The target is shikimate kinase from an unclassified member of the Eubacteriales.

Target sequence: MKIALIGFMGSGKTTISKGLSNKMGYTFLDMDSIIETEMKLSVTQIFESYGEIGFRDIETKTLKNSINQDNIVIATGGGIVKKEENRKLLKDACISIYLKATEEQIYKNTENDTTRPLLNVPNKMEVIEKMMSERRPLYEKTADIVIDVTNRCVDDIVNEILEILNKRRI

Starting binder sequence: QEEEEEEEEEDAAAFRAQYKRFKEMDKELRRLVRKAKSGKASKKEVKELKELRKQLIDLASRLSFPL

Modelled complex:
């Protein structure tokens, strides 16, 4: 199987993807880490050099290369769903899992994160609300499975995902 | 291919300009918030604070980092 986790920053995509891949014996792939390593640039620096158009093209190439592997769990970038081609690749090649969290949970999970300049602002909650209102429909229509992660520990979330995946395999 | 490279460069230039503007707006918003919290903000400055908050939300949404 090829499993992709989608969701807003602070939803636990990386931590849950690691836990899931470890329990399944699958390879863990973090797309933003792969992109930054290959480009030798941070995501912000990639946007500065190539714009969003260039970043989304790099993201599409990385997704295409990742899905050539089997038995993988992919932690995706929070904006991967903004490009239609990426949504189609996720739908056609992956079991896509949306990690759904409240705006309050996202706020709390990112309160000490200085690597997200757009969230390090005095009106952070308003920014989260705006960005999530725009992205949530895209996550919902891309996902095969929706998991509410609000106020839940990683192990319980991973076990729920495993139970759902086992039922699908029959 | 030349058209795609031009479009990407134009998009990157737009991102750099907007990100610079975002940092300037964030700095000014922090100043106005601090002034309002101290009770020293004028009626004009309260109006500026309100407008700047709205503009910063819109700009942050357009800049739209992947995470």

All structures and effects described here are computed, and none has been confirmed by experiment.

What do L29V, R53Q and L56K do to the starting binder, our first reference? Its Leu29 rests on target Pro122, its Leu56 on target Val121, and its Arg53 forms a salt bridge with target Glu126 and a backbone hydrogen bond to Asn123.

Prediction: The trial is deleterious, and no reliable pose emerges. Removing a salt bridge while placing a charge beside valine may be responsible. The reference stays.

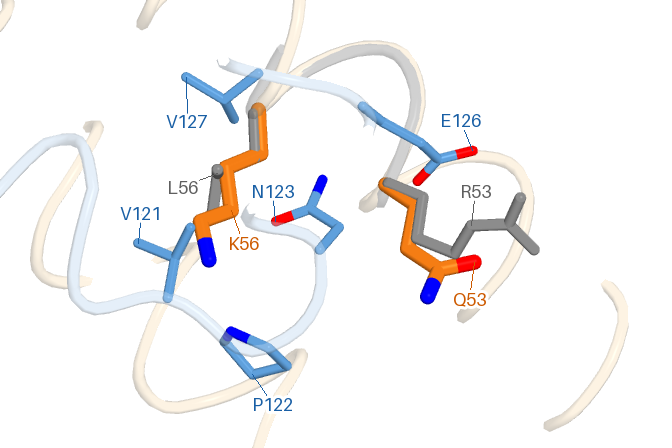
L56K and R53Q laid onto the starting pose near target Val121 and Glu126, with old side chains gray, new ones orange and target residues blue. Here and below, any dashes link polar atoms that lie close in one sampled model; some don't hold up in repeat predictions, and the text doesn't count them.

How about E8P with R30F? Binder Glu8 touches target Ile53, near the like-charged Asp57, while binder Arg30 lies on target Pro122 and hydrogen-bonds to the Asn120 backbone.

Prediction: Affinity falls sharply, the placement is uncertain, and neither substitution is kept. Proline probably disrupts the first helix.

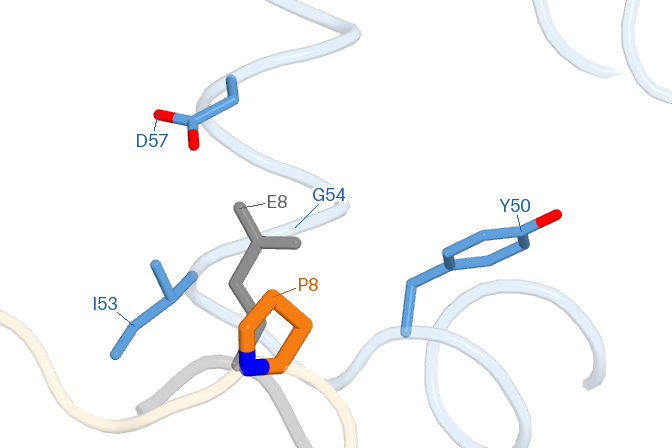
E8P beside target Tyr50, Ile53 and Asp57.

What follows from A12G and L67Q? Binder Ala12 sits against target Tyr50, and the terminal Leu67 against target Met9 and Arg116.

Prediction: This variant scores far below the reference and is dropped. Without a trustworthy pose the cause is unclear, though glycine removes a packing methyl group and tends to loosen helices.

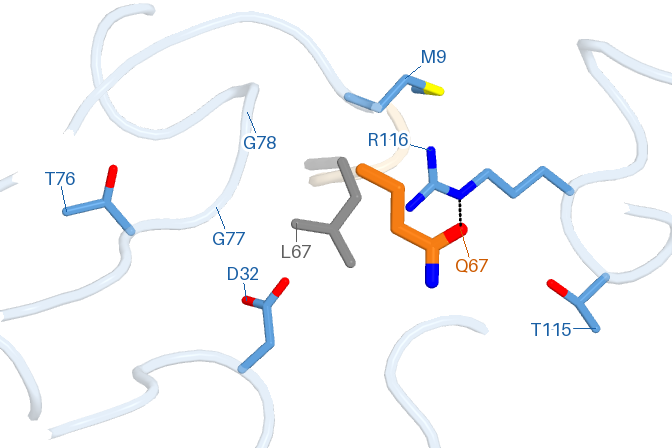
L67Q near target Met9 and Arg116.

Consider D11E, A12V and Y19F: what changes? Binder Asp11 touches target Ile53 and hydrogen-bonds to the backbone of Glu52 and Ile53. Binder Ala12 meets target Tyr50, and binder Tyr19 meets target Thr44 and Pro117.

Prediction: A much weaker binder is expected, with no dependable pose, so the reference stands. Even a slightly longer acid may miss those backbone groups, although any of the three could be at fault.

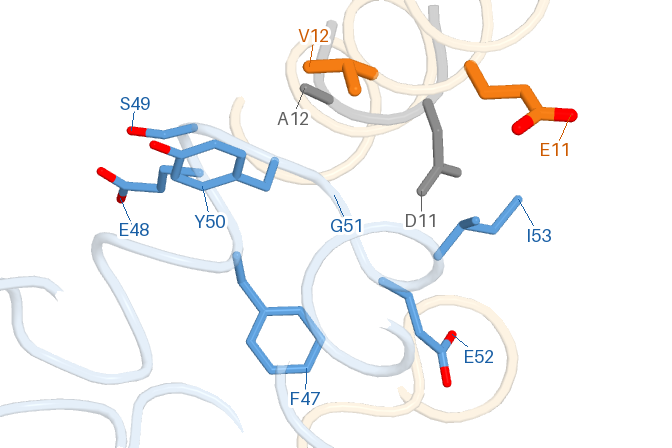
A12V and D11E by target Tyr50, Glu52 and Ile53.

What happens with P66F and L67Q? Binder Pro66 contacts target Val43, Phe47 and Phe55, and binder Leu67 contacts target Met9 and Arg116.

Prediction: The pair is beneficial and gives a new reference. Phe66 lies against target Thr44, Phe47 and Leu118. Gln67 keeps the leucine's partners, adds target Pro117 and Leu118, and hydrogen-bonds to the Leu118 backbone. Binder Phe65 shifts away from target Phe47 and Pro117. The new ring plausibly suits this hydrophobic patch, and L67Q's earlier showing may have owed more to A12G.

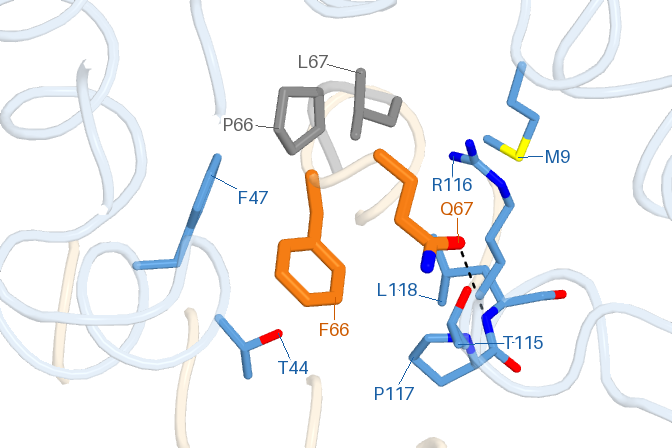
L67Q and P66F among target Met9, Phe47, Pro117 and Leu118.

Where do S61Y and F65K lead? Binder Ser61 touches target Lys130 and hydrogen-bonds to Glu134. Binder Phe65 lies among target Gly79, Lys82, Arg135 and Leu138, its backbone bonded to target Arg56.

Prediction: The variant comes out far behind, lacks a credible pose and is discarded. Lysine may be repelled by its positive neighbours, and tyrosine may be too bulky to replace serine.

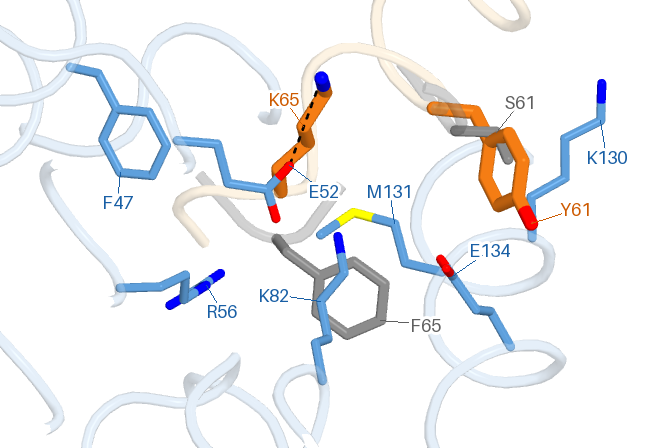
F65K and S61Y near target Arg56, Lys82, Lys130 and Glu134.

What of E8V and S64Q? Binder Glu8 still lies on target Ile53 near Asp57. Binder Ser64 now touches target Met131 and bonds through its backbone to Arg135.

Prediction: Affinity rises, and both substitutions enter the reference. Val8 contacts target Tyr50 and Ile53, with no charge to repel Asp57. Gln64 retains the serine's contacts and adds hydrogen bonds to target Glu134 and Arg135, probably because its longer amide can both donate and accept.

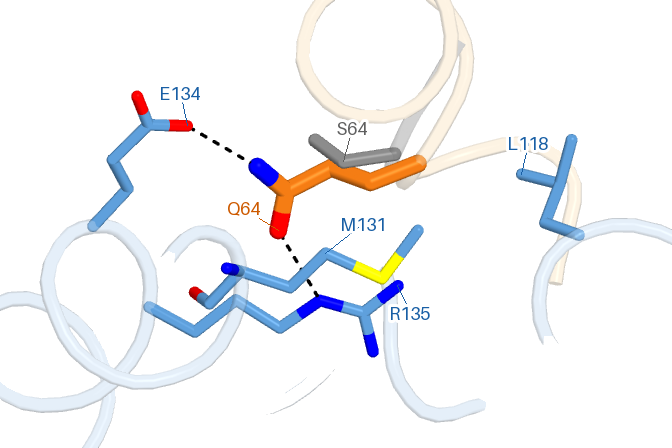
S64Q beside target Met131, Glu134 and Arg135.

How does the binder respond to D11H and R53F? Its Asp11 bonds to the backbone of target Glu52 and Ile53, and its Arg53 pairs with target Glu126.

Prediction: The effect is strongly deleterious, leaving the reference unchanged. His11 still touches target Ile53 without the hydrogen bonds, and Phe53 rests on target Asn123 and Glu126 without a salt bridge. Packing seems a poor replacement for these polar links.

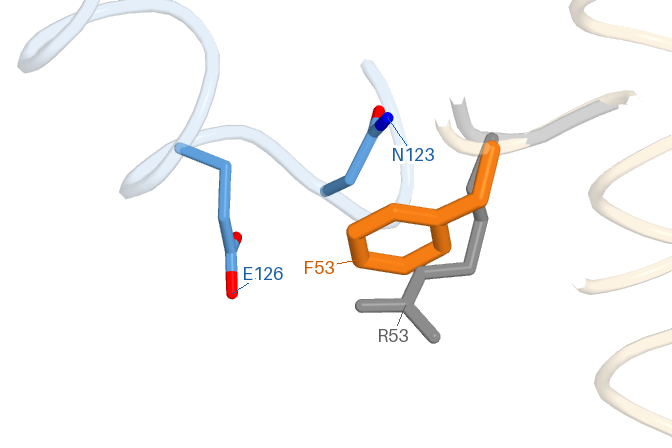
R53F next to target Asn123 and Glu126.

What comes of V8F and F66I? Binder Val8 contacts target Tyr50 and Ile53, while binder Phe66 covers target Thr44, Phe47 and Leu118.

Prediction: This pair scores below the reference and is set aside. Phe8 trades target Tyr50 for Gly54, and Ile66 loses target Thr44. Both positions remain hydrophobic, so shape probably matters too.

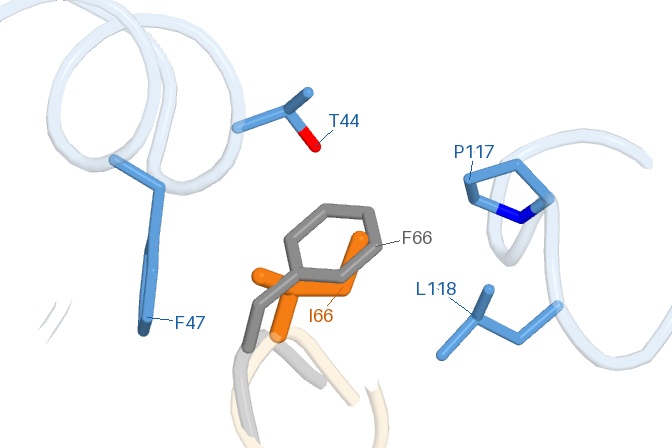
F66I by target Thr44, Phe47 and Leu118.

What is the effect of L56I and F65G? Binder Leu56 rests on target Val121, and the ring of binder Phe65 lies among target Gly79, Lys82, Arg135 and Leu138.

Prediction: A stronger binder is expected, and it becomes the reference. Ile56 only grazes target Asn123 and Val127, and Gly65 keeps just the backbone bond to target Arg56. Binder Ala12 and Asp26 pick up target Ser49 and Val121, respectively. The contacts do not readily explain the gain; glycine may help the end of the helix settle.

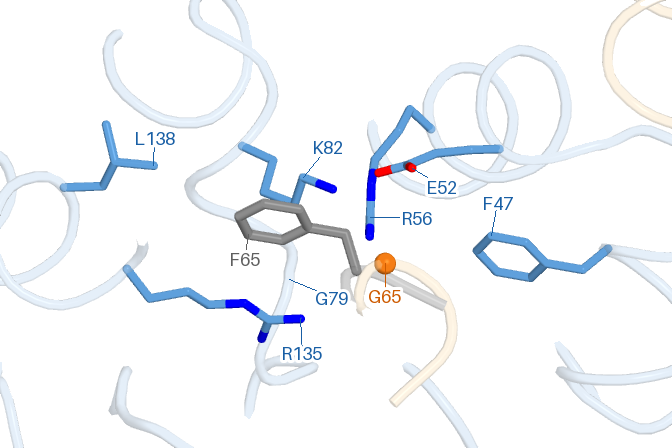
F65G near target Arg56, Lys82 and Arg135.

What do D26N, A60R and F66V bring? Binder Asp26 touches target Val121, binder Ala60 touches target Val127, and binder Phe66 spans target Thr44, Phe47, Pro117 and Leu118.

Prediction: Affinity drops steeply, and none is adopted. Asn26 and Arg60 gain hydrogen bonds to the backbone of target Asn120 and Leu118, respectively, but Val66 leaves the hydrophobic patch and merely brushes target Arg135. The lost ring contacts likely outweigh the new bonds.

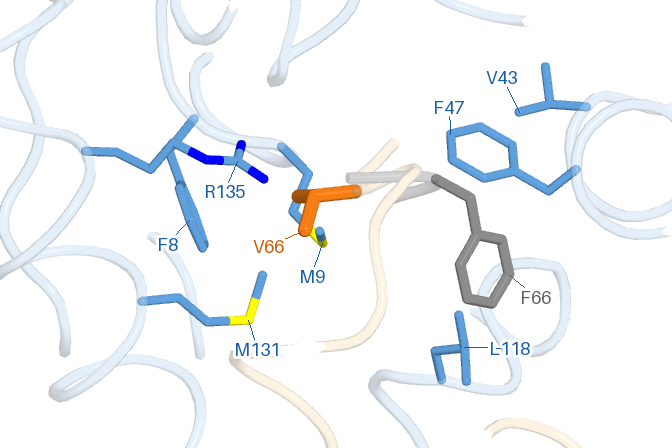
F66V near target Phe47, Leu118 and Arg135.

And Q1N, D26N and R30F together? Binder Gln1 has no lasting target contact, binder Asp26 touches target Val121, and binder Arg30 hydrogen-bonds to target Asn120 and rests on Pro122.

Prediction: The combination comes out ahead and is carried forward. Asn1 stays clear of the target, Asn26 bonds to the target's Asn120 backbone, and Phe30 spreads over target Asn120, Val121 and Pro122. Binder Val33 and Ile56 also pack against this loop. The amide may take over arginine's bonding while the ring supplies surface. D26N and R30F each appeared in a losing trial, so a group's result need not describe each member.

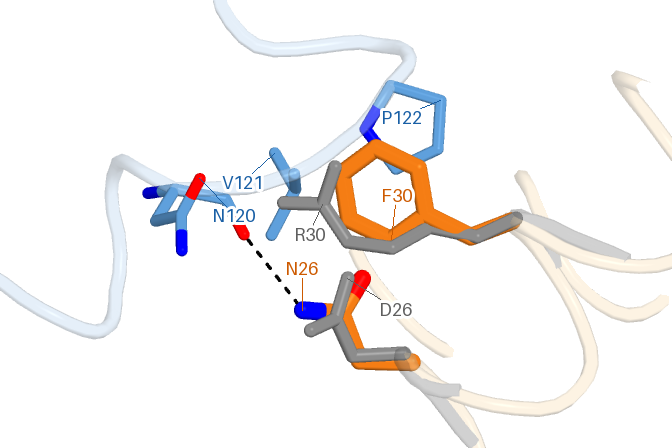
R30F and D26N against target Asn120, Val121 and Pro122.

How do Y19Q and G65A fare? Binder Tyr19 lies on target Pro117, and binder Gly65 bonds through its backbone to target Arg56.

Prediction: They are markedly deleterious and are not retained. Gln19 barely reaches target Thr44 and Glu48. Ala65 touches target Phe47 but loses the backbone bond, and binder Gln67 slips off target Arg116 and Pro117. Either the missing ring or a displaced tail could account for this.

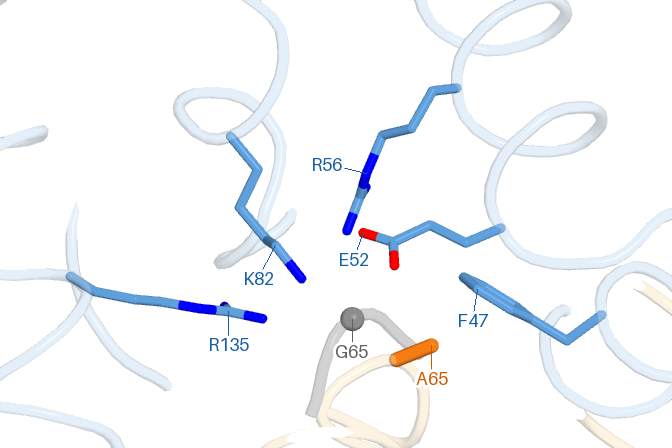
G65A near target Phe47 and Arg56.

What about A12N and F30I? Binder Ala12 meets target Tyr50, and binder Phe30 covers target Asn120, Val121 and Pro122.

Prediction: The variant scores well below the reference, which holds. Asn12 still meets target Tyr50, but binder Glu7 and Val8 lose their target contacts, and Ile30 reaches only target Pro122. Asparagine may push the helix away, while isoleucine covers less of the loop.

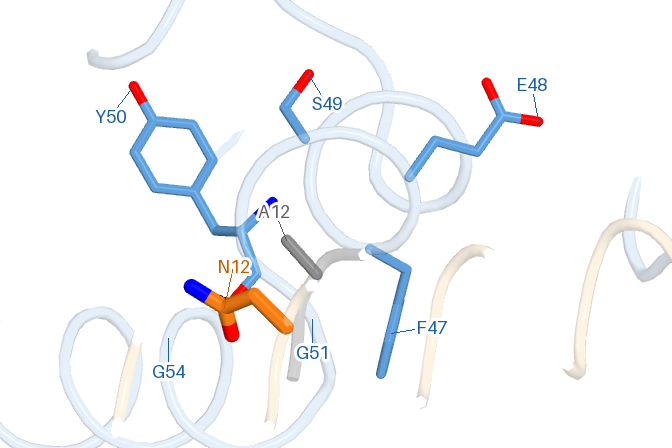
A12N beside target Ser49 and Tyr50.

What results from Q64E and F66P? Binder Gln64 hydrogen-bonds to target Glu134 and Arg135, and binder Phe66 spans target Thr44, Phe47, Pro117 and Leu118.

Prediction: A weaker binder is expected, so both are left behind. Glu64 forms a salt bridge with target Arg135 but loses the Glu134 bond. Pro66 retains only target Phe47, and binder Gln67 leaves target Pro117 and Leu118 to bond with Gly78 and Arg116. The new polar links apparently do not repay the losses.

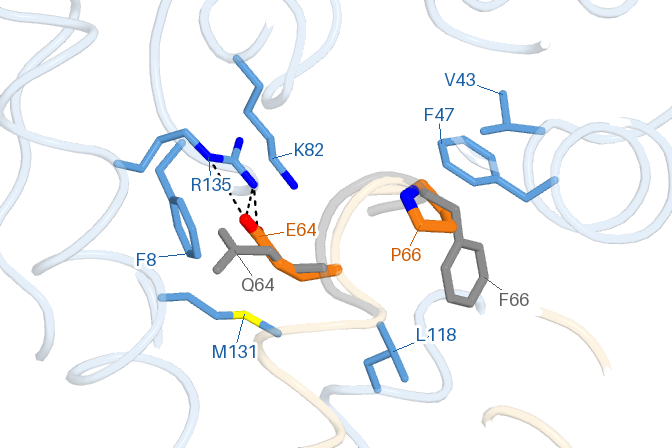
Q64E and F66P near target Phe47, Leu118 and Arg135.

What do D11R and L29V do? Binder Asp11 bonds to the backbone of target Glu52 and Ile53, and binder Leu29 rests on target Pro122.

Prediction: Affinity falls a long way, and the reference remains. Val29 still reaches target Pro122, whereas Arg11 loses the hydrogen bonds, and binder Glu7 and Val8 come off target Ile53. Every trial replacing Asp11 has fared badly, suggesting a need for its short carboxylate, though none changed it alone.

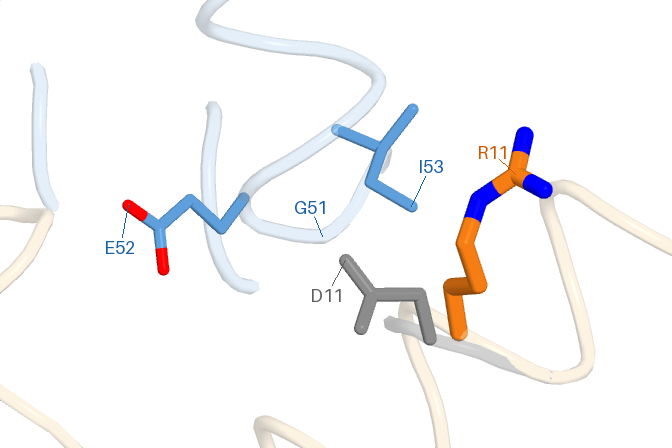
D11R by target Gly51, Glu52 and Ile53.

How do L29M and F30H compare? Binder Leu29 contacts target Pro122, and binder Phe30 contacts target Asn120, Val121 and Pro122.

Prediction: The pair is neutral and does not replace the reference. Met29 extends to target Asn123, while His30 stays on target Val121 and Pro122 and hydrogen-bonds to the Asn120 backbone. A polar ring seems able to stand in here.

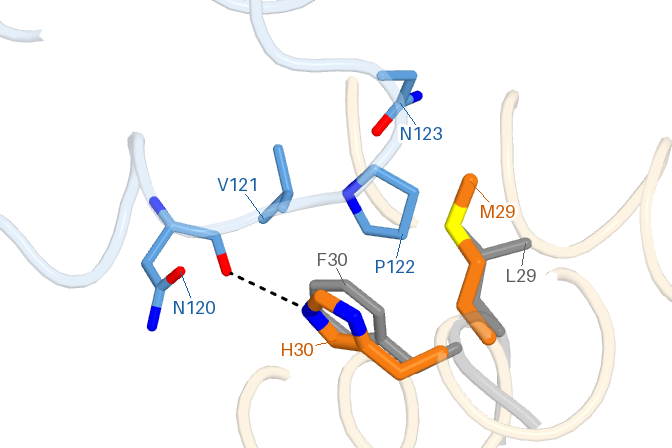
F30H and L29M along target Asn120, Val121, Pro122 and Asn123.

What happens with R16P and Q64E? Binder Arg16 lies along target Glu48 and bonds to its backbone, and binder Gln64 bonds to target Glu134 and Arg135.

Prediction: This variant comes out far behind and is dropped. Pro16 scarcely touches target Glu48, and binder Glu7, Val8 and Asp11 lose packing, consistent with a distorted helix. Glu64 pairs with target Arg135 but sits near the like-charged Glu134.

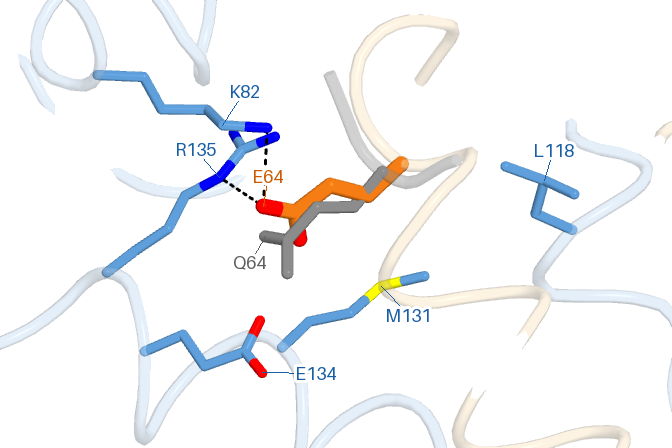
Q64E beside target Glu134 and Arg135.

The best design carries Q1N, E8V, D26N, R30F, L56I, S64Q, F65G, P66F and L67Q. It has a confidently modelled interface and is predicted to bind far more strongly than the start.

Final binder sequence: NEEEEEEVEEDAAAFRAQYKRFKEMNKELFRLVRKAKSGKASKKEVKELKELRKQIIDLASRLQGFQ

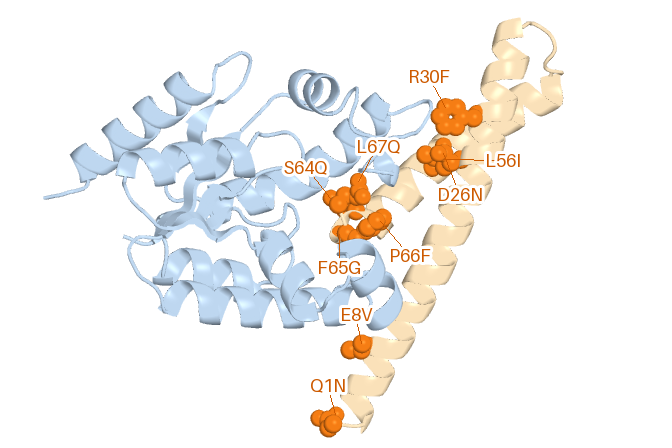
The final complex, with the target pale blue, the binder pale orange and the substituted side chains as orange spheres.

What, then, does this target want? Substitutions came in groups, so individual preferences remain inferences. On the binder's first helix, the predictions favor a compact hydrophobe at 8, aspartate at 11 and alanine at 12 against target Tyr50 to Ile53. Binder Phe15 and Arg16 stay by target Glu48, and Tyr19 and Phe22 on target Pro117. The target's Asn120 to Pro122 loop suits an amide at binder position 26, leucine or methionine at 29 and a flat ring at 30.

On the second helix and tail, they favor Arg53 opposite target Glu126, a hydrophobe at 56, small residues at 60 and 61, and a neutral amide at 64 for target Glu134 and Arg135. Glycine at 65, phenylalanine at 66 and glutamine at 67 complete the fit around target Phe47 and Leu118. They disfavor proline within the first helix, replacing Asp11 or Ala12, an acid at 64, lysine at 56 or 65, and shrinking Phe66.